The target is a peptidase inhibitor family I36 protein from Streptomyces.

Target sequence: MLAATGTLAATAGLSGTAAAGEVGVTAACPRGAFCMYTGANQTGTMYARYSNWSGTISGIKSVYNNGNPQPGYDHVNFTWQYNGNTFTKCFHYPFDTPYKTNYVGVTAKKVVWRGEC

Starting minibinder sequence: SFREIVRAIERFREEVMRRLRSGEYSSVEEALEEIFRFREEIIRRDWRGMSKRERGEFLQRIGEFMQEVHDQ

All structures and binding effects described here come from computation, not from experiment.

What does the mutation H70->F do to the starting binder?

Prediction: Binding is sharply reduced. H70, in the binder's third helix, rests against the target's A48 and Y50 and hydrogen bonds to Y50. Phenylalanine keeps a ring but has no polar atoms, and the candidate has no reliable docked structure. The site may need some polarity along with the ring.

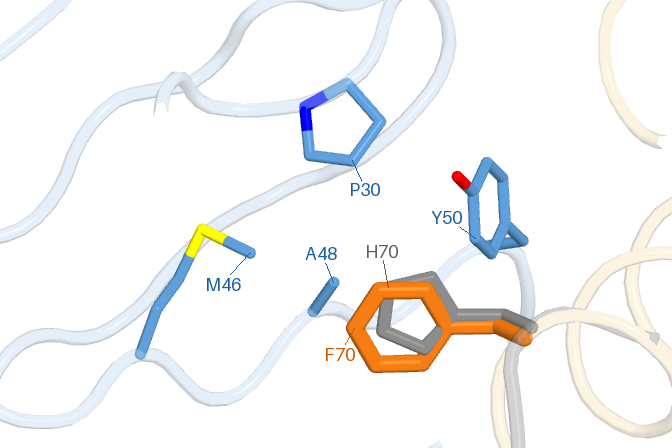
H70->F near the target's P30, M46, A48 and Y50, with the old side chain in gray, the new one in orange and target residues in blue. Dashes in these pictures mark polar contacts in a single prediction; some don't hold up in repeat predictions, and the text doesn't count them.

How does the binder respond to M66->N, a turn earlier on that helix?

Prediction: The mutation is predicted to diminish binding. Both methionine and asparagine touch the target's Y50, but a long, flexible, nonpolar side chain probably covers an aromatic ring better than a short amide does.

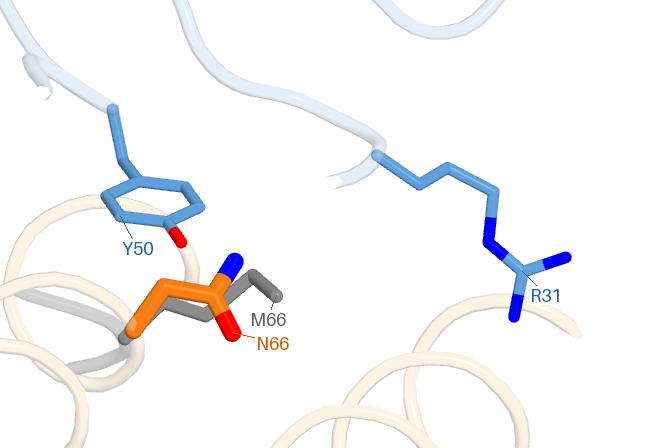
M66->N with the target's R31 and Y50.

What happens with F36->A in the second helix?

Prediction: Predicted binding falls steeply. The binder's F36 lies against the target's R31 and N68, and with alanine there, no convincing complex emerges. A methyl group is presumably too small to replace the broad face that a ring offers these loop residues.

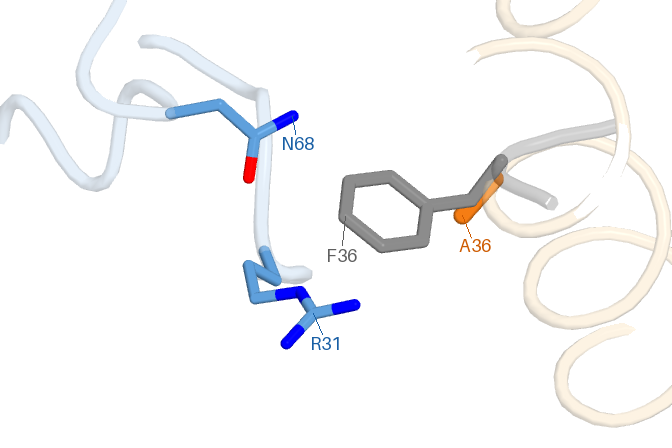
F36->A with the target's R31 and N68.

What is the effect of Q67->E + H70->Y?

Prediction: Binding is reduced. The binder's Q67 hydrogen bonds to the target backbone at A48 and Y50. Glutamate loses the A48 bond, keeps the one to Y50 and adds bonds to S51. Tyrosine at 70 spreads across the target's P30, M46, A48 and Y50, but lacks histidine's hydrogen bond to Y50. The new contacts apparently do not make up for the old ones.

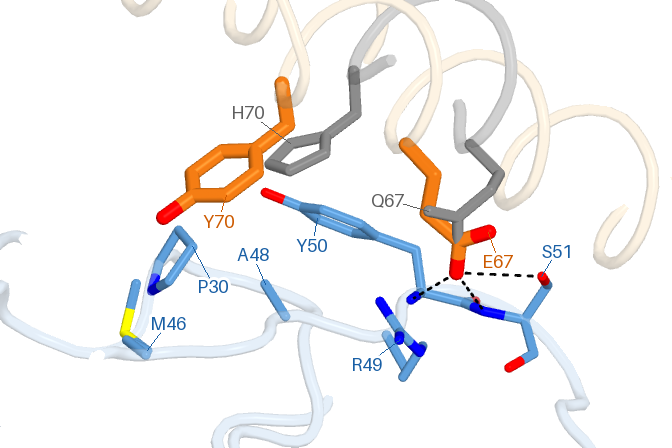
Q67->E + H70->Y with the target's P30, M46, A48, R49, Y50 and S51.

And what does Q67->E do alone?

Prediction: It is expected to diminish binding greatly, and the binder finds no dependable placement. Glutamine can both donate and accept hydrogen bonds, whereas charged glutamate only accepts, which could explain a poorer match to the target backbone. Since the pair fares less badly, Y70 seems to cushion this loss, though it is never tried by itself.

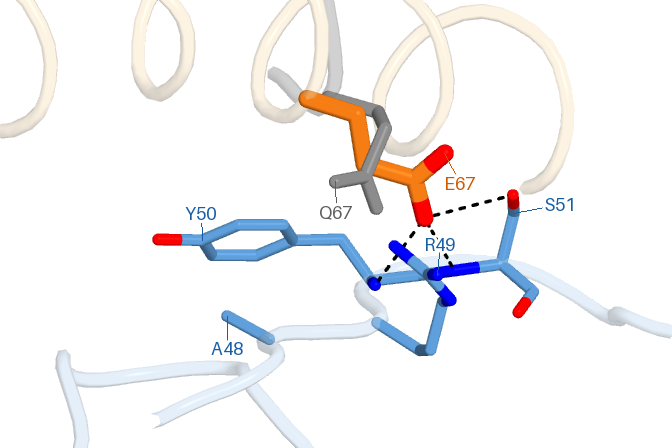
Q67->E with the target's A48, R49, Y50 and S51.

How does the charge reversal R39->E fare?

Prediction: Predicted binding is much reduced. R39, in the binder's second helix, leans on the target's N68, while glutamate only grazes Q70. The binder's F36 also loses N68, and its W47 loses both Q70 and Y73. A few contacts form along the third helix, but arginine's reach may be what helps keep the second helix seated.

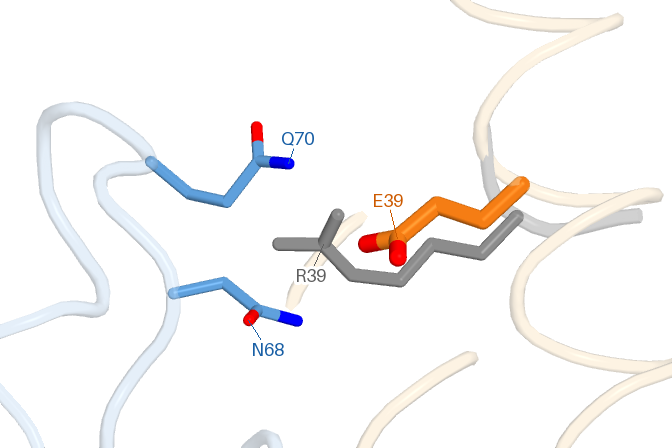
R39->E with the target's N68 and Q70.

What comes of S26->R + L59->F?

Prediction: The pair is predicted to boost binding and becomes the running best. Binder position 26 sits in a loop and makes no lasting target contact with either side chain. In the third helix, L59 touches only the target's Y73, while phenylalanine reaches both Y73 and W113. The binder's I43 also picks up Q70, although R39 loses N68 and K52 loses a backbone hydrogen bond to Y73. Packing among aromatic rings is a plausible source of the gain, but this candidate does not separate the two mutations.

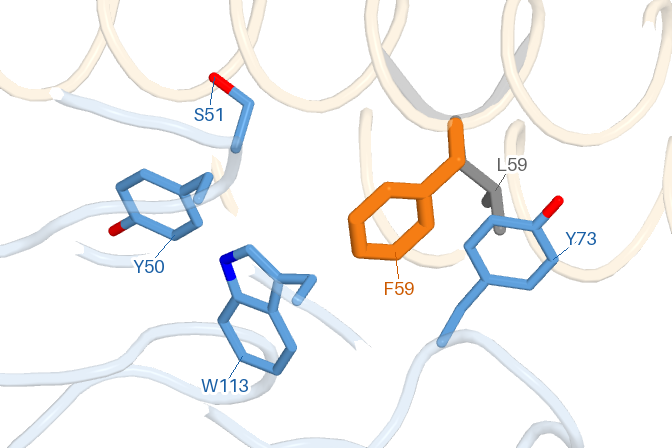
L59->F with the target's Y50, S51, Y73 and W113, the old binder overlaid on the new pose.

Building on that design, what does W47->Y + M66->K do?

Prediction: Binding drops heavily, and no trustworthy complex is modelled. The binder's W47, in the second helix, covers the target's Q70 and Y73, and M66 lies on Y50. Tyrosine offers a smaller ring, while lysine puts a charge on a previously nonpolar contact. Either change, or both, could be responsible.

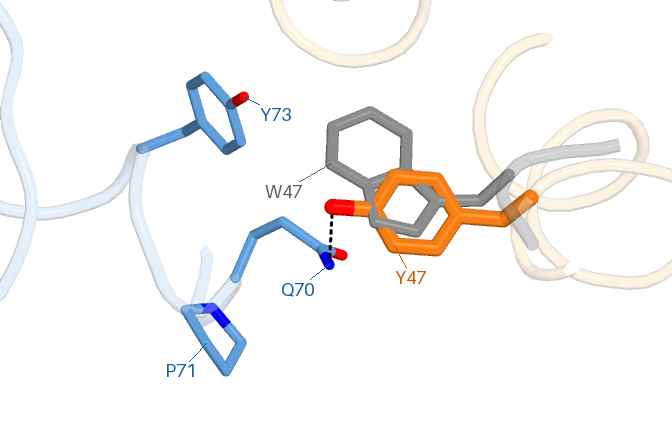
W47->Y with the target's Q70, P71 and Y73.

What about E33->L + F36->E, both in the second helix?

Prediction: These mutations are predicted to diminish binding severely. The binder's E33 forms a salt bridge with the target's R31, and leucine makes no stable contact in its place. Glutamate at 36 still touches R31 and hydrogen bonds to N68. The binder's E40 gains a salt bridge to R31 and R39 returns to N68, yet this seems a poor trade for the original bridge and ring together.

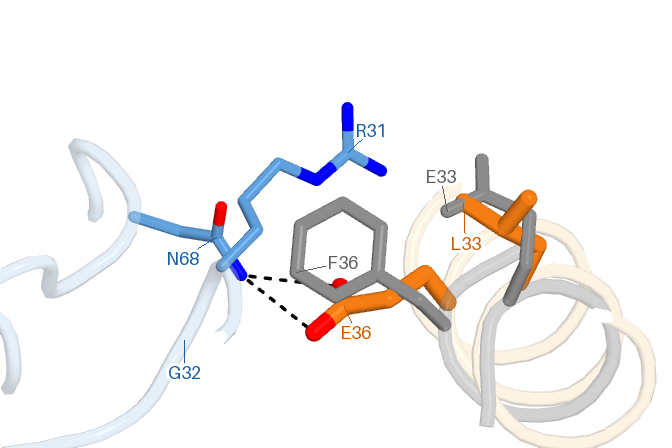
E33->L + F36->E with the target's R31, G32 and N68.

How does F59->A affect the running best?

Prediction: Predicted binding is reduced. Alanine touches the target's Q70 and Y73 but no longer reaches W113, and the binder shifts. Its W47 and R55 come off Y73 and its I43 off Q70, while new contacts form through R39, W47 and Q60. This supports the idea that a large side chain at 59 helps set the binder's position.

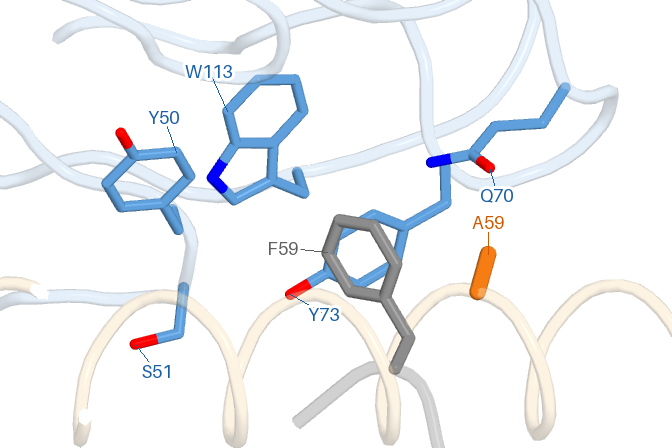
F59->A with the target's Y50, S51, Q70, Y73 and W113.

What follows from D71->M, near the end of the third helix?

Prediction: The mutation is expected to diminish binding. Neither aspartate nor methionine holds a consistent contact with the target, so the interface offers no explanation for the decline.

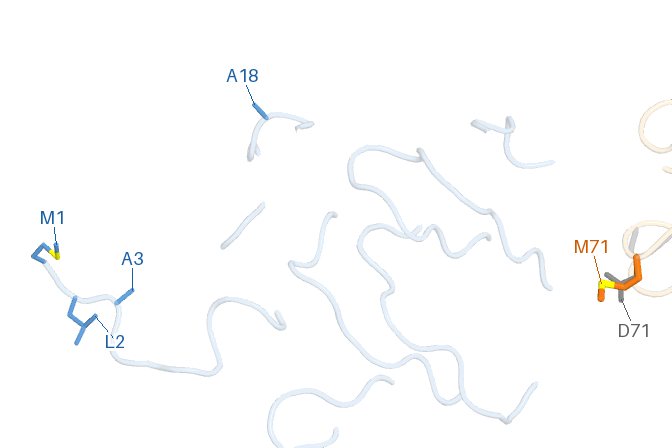
D71->M with the target's M1, L2, A3 and A18.

What does F36->H do?

Prediction: Predicted binding is improved, and this candidate takes over as the running best. Histidine gives up phenylalanine's contact with the target's N68, but still lies against R31 and adds a hydrogen bond to its backbone. The binder's E40 forms a salt bridge with R31 and R39 regains N68, while I43 leaves Q70. Alanine and glutamate both lack a ring, so the likely advantage of histidine is that it combines a flat face with a hydrogen bonding group.

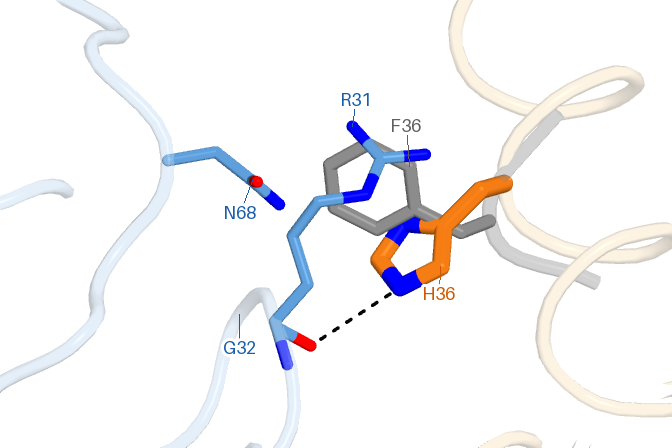
F36->H with the target's R31, G32 and N68.

With H36 in place, how does R39->Q + G63->Q fare?

Prediction: Binding is greatly reduced, with no credible docked arrangement. In the running best, the binder's R39 touches the target's N68 and hydrogen bonds to Q70, despite sitting near the like charge of R31. G63, in the third helix, just brushes the target's Y50 and S51. Glutamine may be too short at 39 or too bulky at 63, and the pair cannot tell us which.

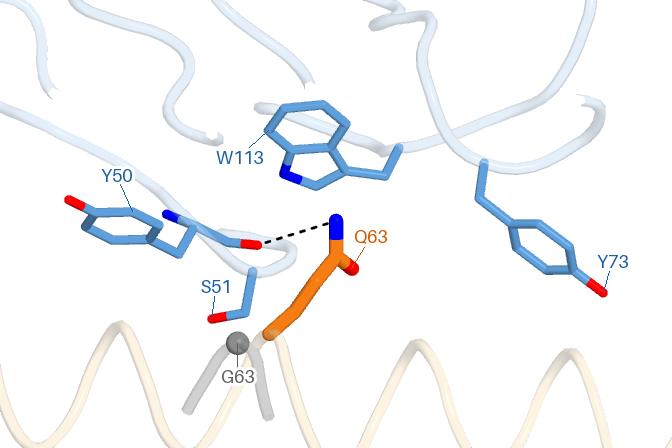
G63->Q with the target's Y50, S51, Y73 and W113.

What is the effect of S1->G at the binder's N-terminus?

Prediction: Predicted binding is essentially unchanged. Neither residue engages the target in a lasting way, and the running best keeps its serine.

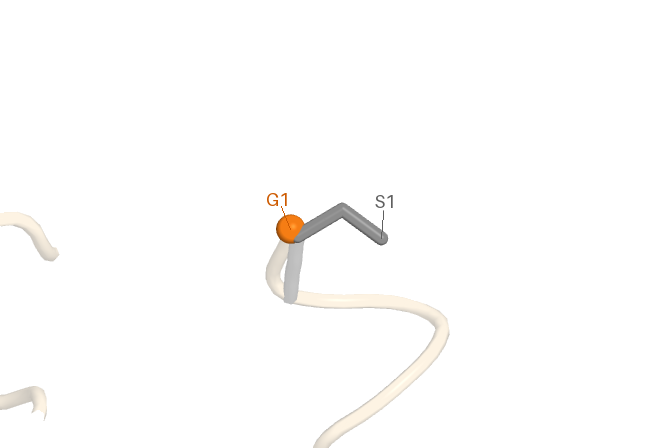
S1->G with the old binder overlaid on the new pose and no target residue near enough to draw.

How does the charge reversal E64->R play out in the third helix?

Prediction: It is predicted to boost binding and gives a new running best. Like the glutamate before it, arginine only skims the target's S51. The difference appears a turn away, where the binder's Q60 now rests against the target's N52 and hydrogen bonds to its backbone. The benefit may therefore be indirect, perhaps through a change in how Q60 is positioned.

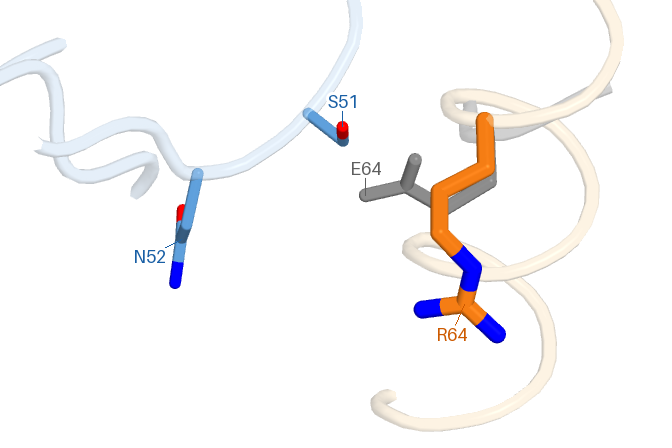
E64->R with the target's S51 and N52.

What happens with F59->R + Q67->D?

Prediction: Binding is reduced by a wide margin. Arginine at 59 still touches the target's Y73 and W113 and adds hydrogen bonds to the backbone of Y50 and Y73. Aspartate at 67 forms a salt bridge with R49 and bonds to Y50 and S51, but loses glutamine's bond to the A48 backbone. Meanwhile, the binder's Q60 lets go of N52 and H70 loses its hydrogen bond to Y50. Blame cannot be divided, though the result echoes Q67->E and suggests that extra polar contacts need not help when they displace existing ones.

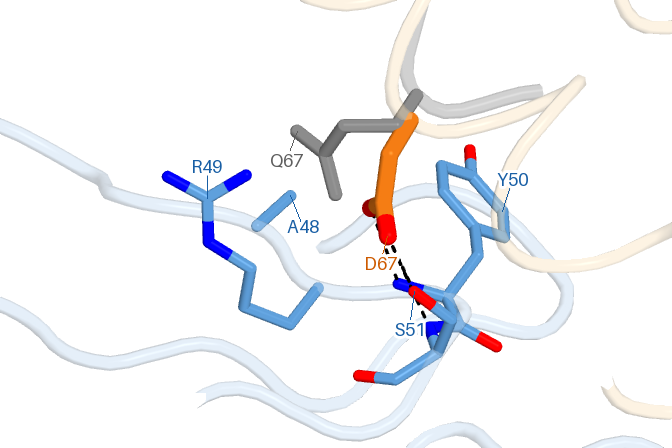
Q67->D with the target's A48, R49, Y50 and S51.

The best design overall carries S26->R + F36->H + L59->F + E64->R. Its predicted binding is much improved over the start, and its interface is modelled with confidence.

Final sequence: SFREIVRAIERFREEVMRRLRSGEYRSVEEALEEIHRFREEIIRRDWRGMSKRERGEFFQRIGRFMQEVHDQ

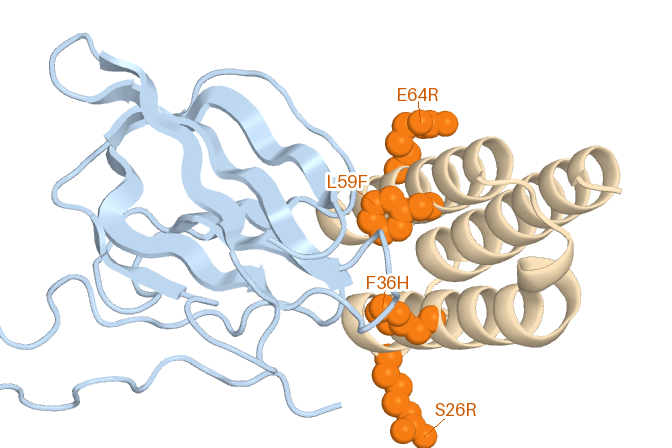
The whole final complex, with the target in pale blue, the binder in pale orange and the side chains that differ from the start as orange spheres.

The predictions favor a binder that holds three patches of this target with its second and third helices. At the target's R31, they favor a ring at binder position 36, best of all histidine, flanked by the salt bridges of E33 and E40. The binder's long R39 reaches the neighboring N68.

Around the target's Q70, Y73 and W113, they favor large packing side chains, namely W47 and F59, supported by I43, R55 and a backbone hydrogen bond from G56.

Along the target's A48 to N52, they favor nonpolar M66 against Y50, a neutral amide at 67 to bond with the backbone, and histidine at 70 to both pack and hydrogen bond. Arginine is preferred to glutamate at 64, and it comes with the binder's Q60 bonding to N52.

The predictions argue against alanine at 36 or 59, an acid at 39 or 67, asparagine at 66, phenylalanine at 70 and, for unclear reasons, methionine at 71. Replacing E33, W47 or G63 also calls for caution, although each is changed only alongside another mutation.